Interviewer: The target is a bacterial Ig domain-containing protein from Bacillaceae, with this sequence: MGPNKNATVQIGSKYYSGKADSVGNFKVSIPIQNSGTSLKITAKDAAGKISNAKSLTVARVAPNLPLVNAVRYTASSVTGKTEKLAVVKVWIGKRMYWARANSYGSFKVSIPRQKRGTSFSVTATDPKGLTSAARTVKVY

The starting design, a 94-residue minibinder, is: QRVAFLRFFRLFDGGGAEEFKKHKGLGENSTAEEVKAFIRFVLRSPRLRRAFRRLLSALSDSEQRAFVEAVVSKLLANGDDELFAEYIDFVSEE

A model of the two together, with the target as the first chain:
Amino acid sequence: MGPNKNATVQIGSKYYSGKADSVGNFKVSIPIQNSGTSLKITAKDAAGKISNAKSLTVARVAPNLPLVNAVRYTASSVTGKTEKLAVVKVWIGKRMYWARANSYGSFKVSIPRQKRGTSFSVTATDPKGLTSAARTVKVY
Amino acid sequence: QRVAFLRFFRLFDGGGAEEFKKHKGLGENSTAEEVKAFIRFVLRSPRLRRAFRRLLSALSDSEQRAFVEAVVSKLLANGDDELFAEYIDFVSEE
């Protein structure tokens, strides 16, 4: 690990650079990235020699627990708020009902009416494939 | 995709339900493209649809849900909402 290295971070077609200190620590400023974005990191020493690339992935963060409105026994849908464009999944028994949340995060999942006391779970899966914890709903 | 087909066939032919339970994480190790190709293949063949449904019916509700969720995660990450919807319709039949 030589002193005075330049570190380069590649994100898609864009490149960002920073200098390493004499110990080899470096800091490269990058724009805010979505979770799951791949970073390719190389270093160039004072002689211009480039290291093998190392790949890192921005930590993938599952969506927060969906906010689900109360469900009455007369309801034919489950509504609420979640991460924008996430697919909301409602499991009732062995059946899954689903809808994609809009760009504001609002969702409406059509379901058959359920008896009072029925419990079911609601999750959201973001466009990167990560799924929230389940919110349990009890029909009143 | 051929490897995924052979795994599916062997699970079904060689004690399928128990082997399927042991390999419920197969979708976790597969790429989204491999899962997509496998699901398309299964859904287009009446024989494979029946075999797949028999394997699912041998699982408990929680196991079936976990397997379906693992596949769904891959399909949604692939961005193929049409295949996702077809798959859900299939697993929800009956």

Where do they meet?

Designer: Binder helices 5 and 6 lie across the target's strands. Helix 5 covers target Lys89, Trp91 and Thr125 and reaches Lys94 in a loop. Helix 6 meets target Val87, Arg95, Met96, Trp98 and Arg100. All structures and outcomes here are computed predictions, with nothing measured. Each trial makes substitutions in the reference, meaning the best binder so far.

Interviewer: The first trial is Arg65→Lys + Asp81→Glu. Arg65 rests on target Trp91, and Asp81 forms a salt bridge with target Arg100. Is the variant stronger or weaker than the reference?

Designer: Neither; predicted binding is about equal, so the reference stays. Both contacts survive, and Glu81 also meets target Trp98. Keeping each charge probably preserves each role.

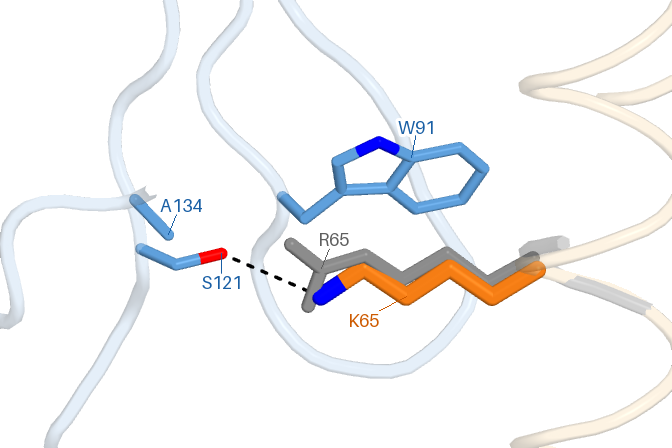
Arg65→Lys beside target Trp91, Ser121 and Ala134, with the old side chain gray, the new one orange and target residues blue. Here and below, any dashes link polar atoms that lie close in one sampled model; only those that persist from model to model count as bonds in the text.

Interviewer: Arg65→Asp + Glu69→Asp + Leu76→Met alters position 65 again. Glu69 salt-bridges target Lys89 and hydrogen-bonds to target Trp91, while Leu76 covers target Val87 and Thr125. Before I order it, does it hurt binding?

Designer: Yes, predicted binding suffers greatly. The variant has no reliable placement, so its contacts are unknown. The shorter aspartates may fail to reach the old partners.

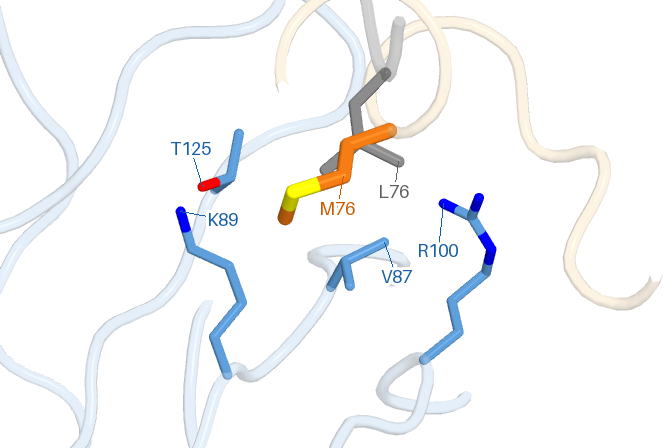
Leu76→Met near target Val87, Lys89, Arg100 and Thr125.

Interviewer: In Glu69→Arg + Ala77→Arg + Phe84→Leu, Glu69 changes along with Ala77, which grazes the target loop around Lys128, and Phe84, which lies against target Val87, Met96 and Trp98. Is this a worse binder?

Designer: Yes, it is predicted to bind far worse, and its position is uncertain. Arg69 would put a positive charge beside target Lys89, so repulsion may contribute.

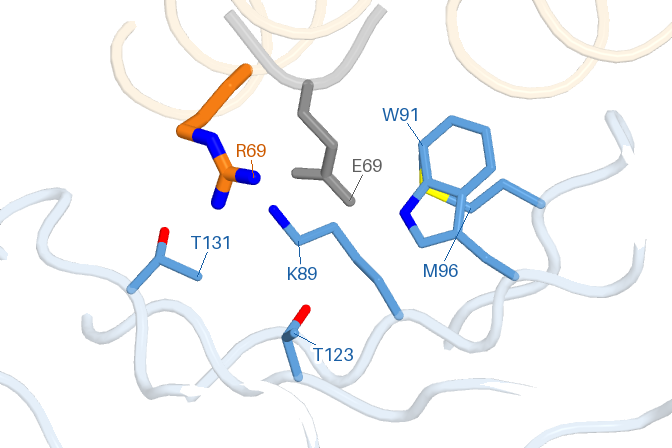
Glu69→Arg among target Lys89, Trp91 and Thr123.

Interviewer: Glu69→Phe + Ala77→Ser + Asp81→Gln replaces the acids paired with target Lys89 and Arg100, plus the alanine beside that loop. I claim it binds about as well as the reference. True or false?

Designer: False; modelled binding is much weaker, with no dependable arrangement. Neither phenylalanine nor glutamine can form a salt bridge, which could explain the loss.

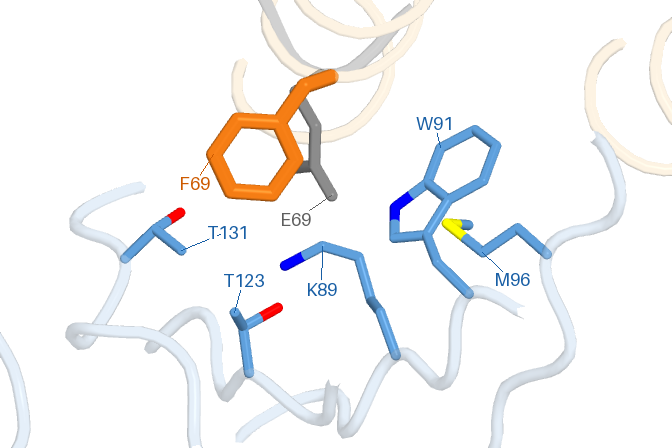
Glu69→Phe, laid onto the reference pose, near target Lys89 and Trp91.

Interviewer: Arg65→Ala + Glu69→Phe changes two neighbours of target Trp91, one also paired with target Lys89. Stronger or weaker?

Designer: Far weaker in the prediction, which leaves the docking unresolved. Hydrophobic side chains apparently cannot stand in for this long, charged pair, even beside a tryptophan.

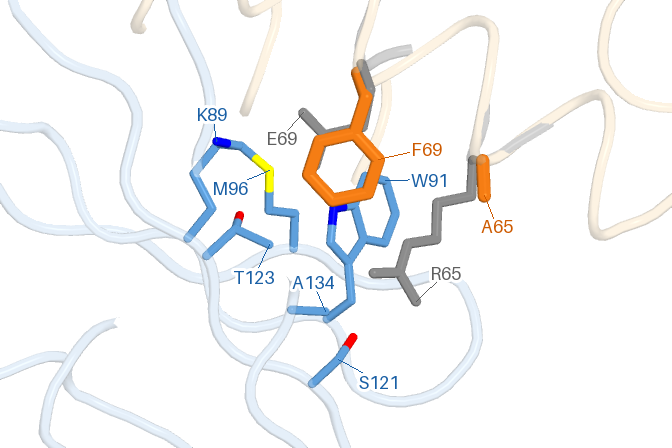
Arg65→Ala + Glu69→Phe, laid onto the reference pose, near target Lys89, Trp91 and Ser121.

Interviewer: Glu69→Asp + Leu76→Trp + Ile88→Lys changes residues touching target Lys89, Val87 and Met96, respectively. If I order it, am I giving up binding?

Designer: Yes, a large loss is expected, and no trustworthy contacts emerge. A shorter acid, a bulky ring and a charge against methionine could each disturb the fit.

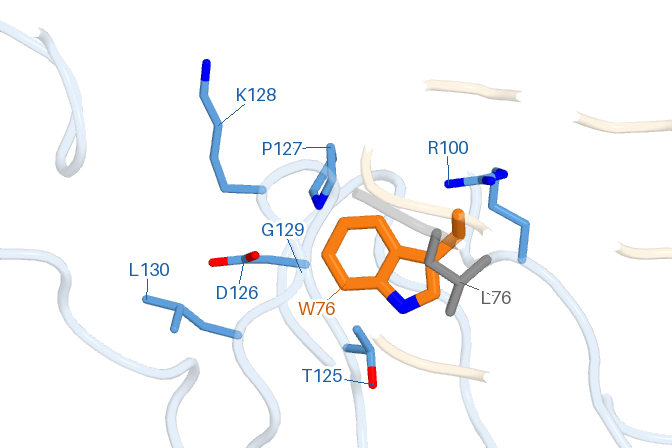
Leu76→Trp, laid onto the reference pose, near target Arg100, Thr125 and Pro127.

Interviewer: Glu69→Met + Asp81→Asn + Ile88→Ala replaces partners of target Lys89, Arg100 and Met96. Is the binder worse afterwards?

Designer: Yes, computed binding is far worse, without a settled pose. The likely costs are neutralizing both acids and shrinking the hydrophobic side chain at 88, though their shares cannot be separated.

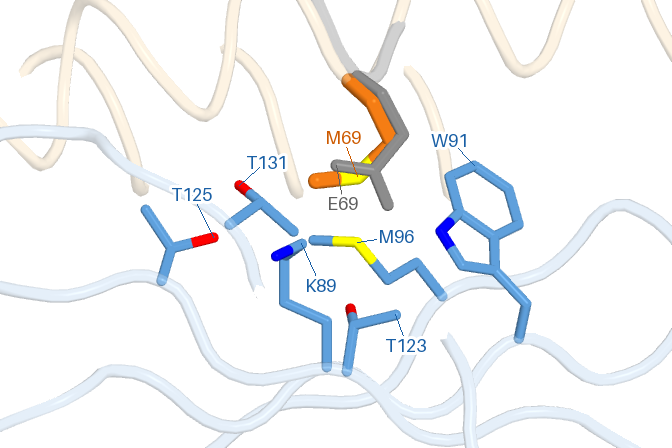
Glu69→Met, laid onto the reference pose, near target Lys89, Trp91 and Thr123.

Interviewer: Take Arg65→Gly + Val68→Ala + Asp81→Glu. Arg65 and Val68 both lean on target Trp91, and Asp81 pairs with target Arg100. True or false: binding stays about equal?

Designer: False; predicted binding falls steeply, and the placement is unreliable. Glu81 is tolerated in the first trial, so suspicion falls on the other two. Smaller side chains would uncover target Trp91, and glycine may also loosen the helix.

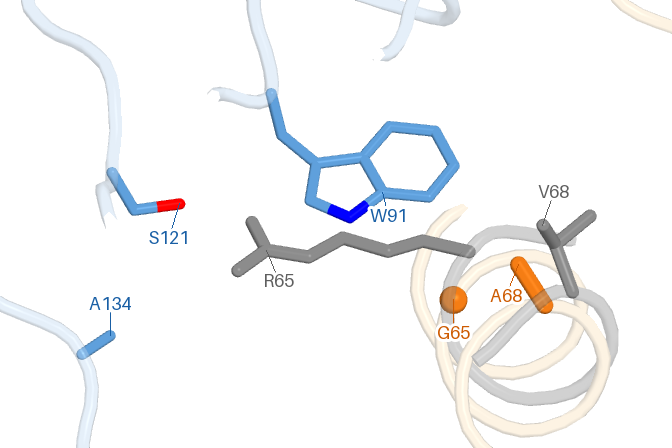
Arg65→Gly + Val68→Ala, laid onto the reference pose, near target Trp91, Ser121 and Ala134.

Interviewer: What about Ser73→Asn + Ser92→Arg? Ser73 brushes target Gly129, while Ser92 sits against target Arg95 and makes a backbone hydrogen bond to it. Stronger or weaker?

Designer: Much weaker, as modelled, with no clear docking. Larger residues may crowd these sites, and Arg92 could repel target Arg95.

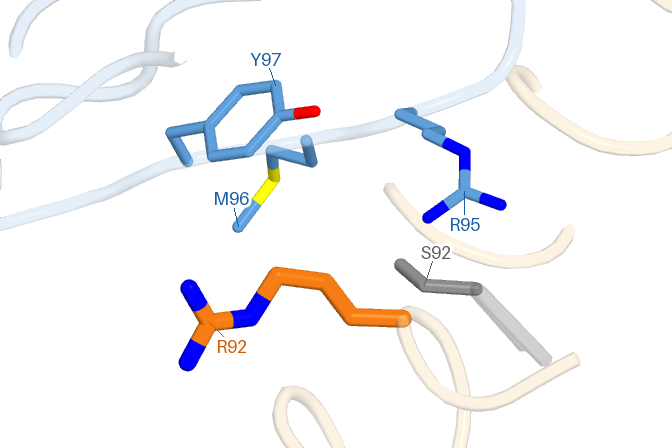
Ser92→Arg beside target Arg95, Met96 and Tyr97.

Interviewer: In Leu6→Met + Ala37→Arg + Phe84→Leu, only Phe84 has steady target contacts, with Val87, Met96 and Trp98. Before this goes on the order sheet, does it hurt?

Designer: Yes, predicted binding suffers badly. Leu84 only skims target Val87 and Arg100, although binder Ile88 gains target Trp98 and binder Ser92 hydrogen-bonds to the backbone of target Met96. Losing the broad aromatic ring is the likeliest cause. Met6 and Arg37 stay off the interface but could affect the fold.

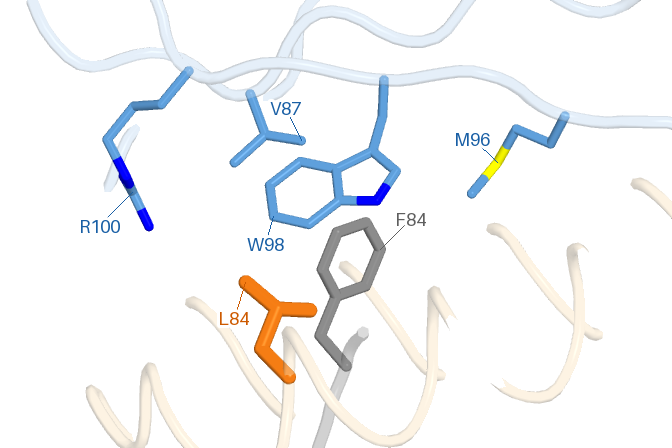
Phe84→Leu among target Val87, Met96, Trp98 and Arg100.

Interviewer: Glu69→Lys + Ala85→Leu changes the partner of target Lys89 and an alanine lying on target Trp98. Does it bind worse than the reference?

Designer: Yes, far worse by prediction, with no convincing pose. Charge reversal or crowding by leucine could be responsible. The starting design is still the reference.

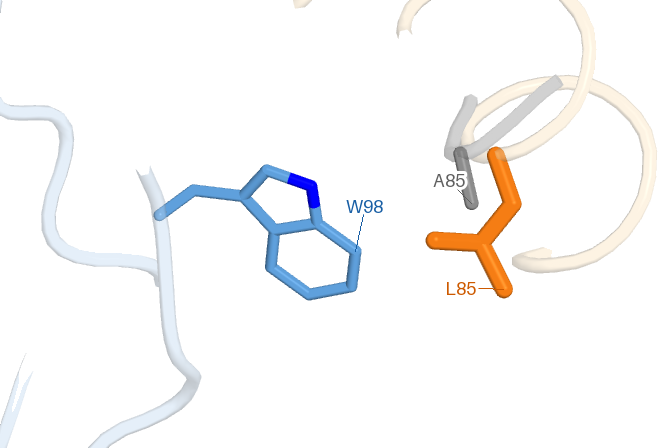
Ala85→Leu, laid onto the reference pose, beside target Trp98.

Interviewer: Arg65→Ser + Val72→Met + Ala77→Leu replaces residues touching target Trp91, Lys89 and, lightly, the Lys128 loop. My claim is that binding is about unchanged. True or false?

Designer: False; expected binding is much poorer, and the new contacts cannot be read reliably. Serine may cover too little of target Trp91, or methionine may crowd target Lys89.

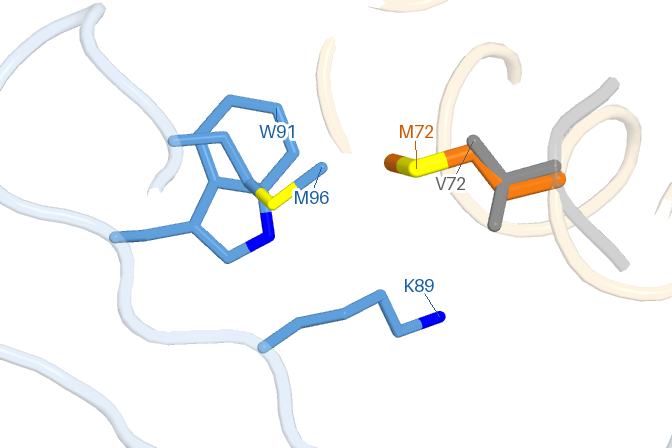
Val72→Met near target Lys89, Trp91 and Met96.

Interviewer: With Ala77→Met + Ile88→Leu, the old alanine grazes that same loop and the isoleucine rests on target Met96. Stronger or weaker?

Designer: Stronger in the prediction, so this becomes the reference. Leu88 spans target Met96 and Trp98, while Met77 just brushes target Lys128. The pose shifts: binder Leu59 gains a backbone hydrogen bond to target Lys94, binder Glu69 bonds to target Thr123, and binder Val72 moves from target Lys89 to Thr125. Binder Asp81 and Phe84 lose target Arg100 and Met96, respectively. Leucine's different branching may seat the helix better, but neither substitution is tested alone.

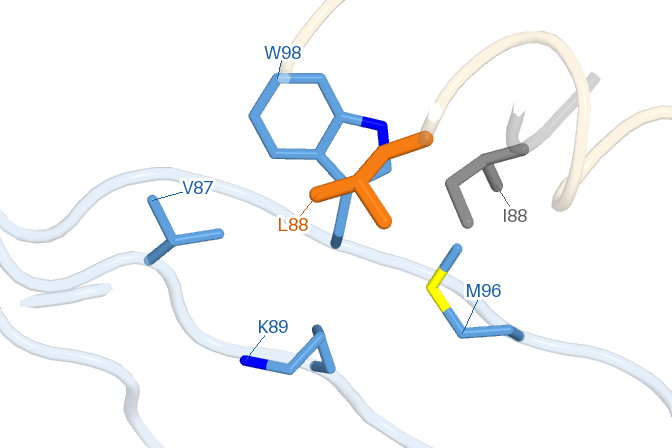
Ile88→Leu among target Val87, Lys89, Met96 and Trp98.

Interviewer: On that reference comes Val72→Ile + Asp81→Glu + Ala85→Glu. Val72 meets target Thr125, Asp81 now lacks a steady partner, and Ala85 meets target Trp98. Would ordering it cost me binding?

Designer: No, it is predicted to be essentially neutral, and is not carried forward. Ile72 reaches target Lys89 and Thr125, and Glu81 pairs with target Arg100 as binder Asp80 loses that bridge. Glu85 only grazes target Trp98 and Arg100, and binder Phe84 loses target Trp98. Gains and losses plausibly cancel.

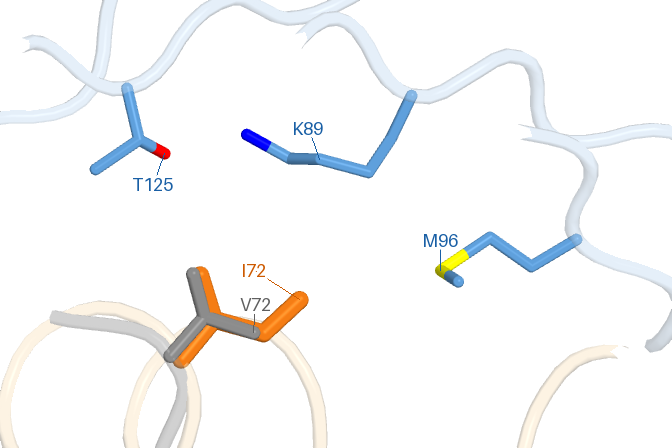
Val72→Ile near target Lys89, Met96 and Thr125.

Interviewer: Consider Leu76→Ala + Phe84→Tyr + Glu94→Gln. Leu76 covers target Val87 and Thr125, Phe84 meets target Val87, Trp98 and Arg100, and Glu94 skims target Arg95. Is the binder worse?

Designer: No, it is predicted to bind better and becomes the reference. Ala76 lightly touches target Thr125 and the adjoining loop, Tyr84 rests on target Val87, and Gln94 settles against target Arg95. Binder Leu88 trades target Met96 for Val87, binder Val72 regains target Lys89, and binder Asp81 takes target Arg100 back from Asp80. A smaller residue at 76 may let the aromatic ring and its neighbours repack, but the credit belongs to the combination.

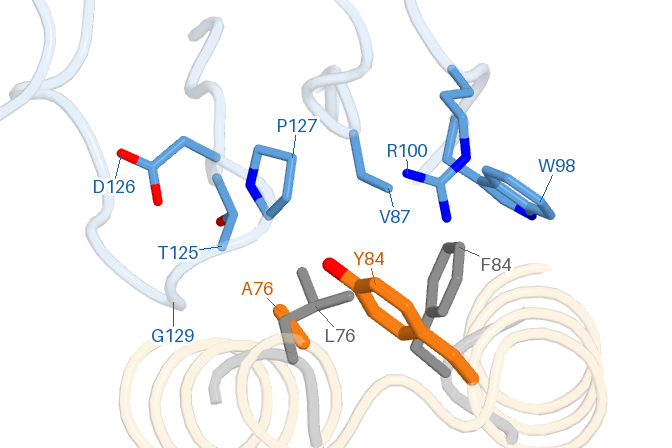
Leu76→Ala + Phe84→Tyr near target Val87, Trp98, Arg100 and Thr125.

Interviewer: In Phe5→Leu + Gly15→Ser + Gln64→Tyr, the first two positions have no lasting target contact, and Gln64 grazes target Lys94. True or false: this binds about like the reference?

Designer: True, as modelled, so the reference stays. Leu5 and Ser15 remain off the interface, while Tyr64 lies against target Trp91 and Lys94. That lysine gains a backbone hydrogen bond from binder Ser57 but loses its salt bridge with binder Asp61, perhaps an even exchange.

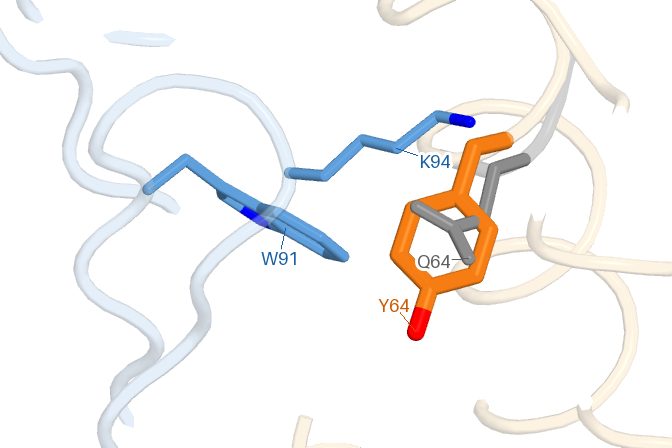
Gln64→Tyr beside target Trp91 and Lys94.

Interviewer: Which design is best overall?

Designer: The one carrying Leu76→Ala + Ala77→Met + Phe84→Tyr + Ile88→Leu + Glu94→Gln. It is predicted to bind better than the start, with a confidently modelled interface. Its sequence is: QRVAFLRFFRLFDGGGAEEFKKHKGLGENSTAEEVKAFIRFVLRSPRLRRAFRRLLSALSDSEQRAFVEAVVSKLAMNGDDELYAEYLDFVSEQ

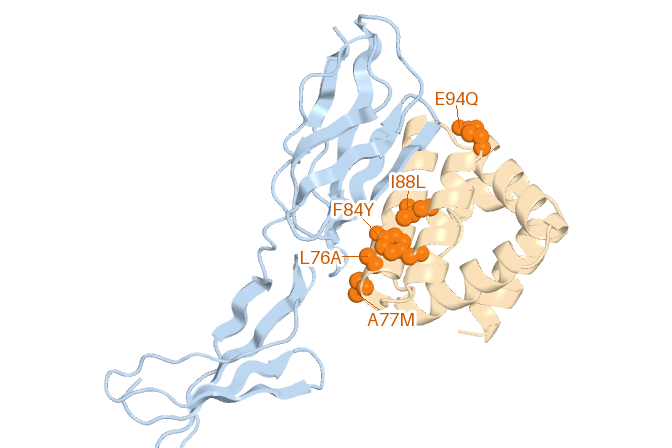
The whole final complex, with the target pale blue, the binder pale orange and side chains that differ from the start as orange spheres.

Interviewer: What does this target want from a binder?

Designer: On binder helix 5, the predictions favor glutamate at 69, reaching target Lys89, Trp91 and Thr123. Every variant replacing it fares far worse, though each carries other substitutions too. They also favor a long, positive side chain at 65 and valine at 68 over target Trp91, with valine or isoleucine at 72.

On helix 6, they favor an aromatic ring at 84 against target Val87, leucine at 88 reaching target Trp98, and an acid near target Arg100. Tyr84 does well together with a small residue at 76 and glutamine at 94.

With the caution that substitutions come in groups, the predictions argue against trimming binder positions 65 and 68, putting leucine at 84, or placing positive charges at 69, 88 or 92 against this already basic surface.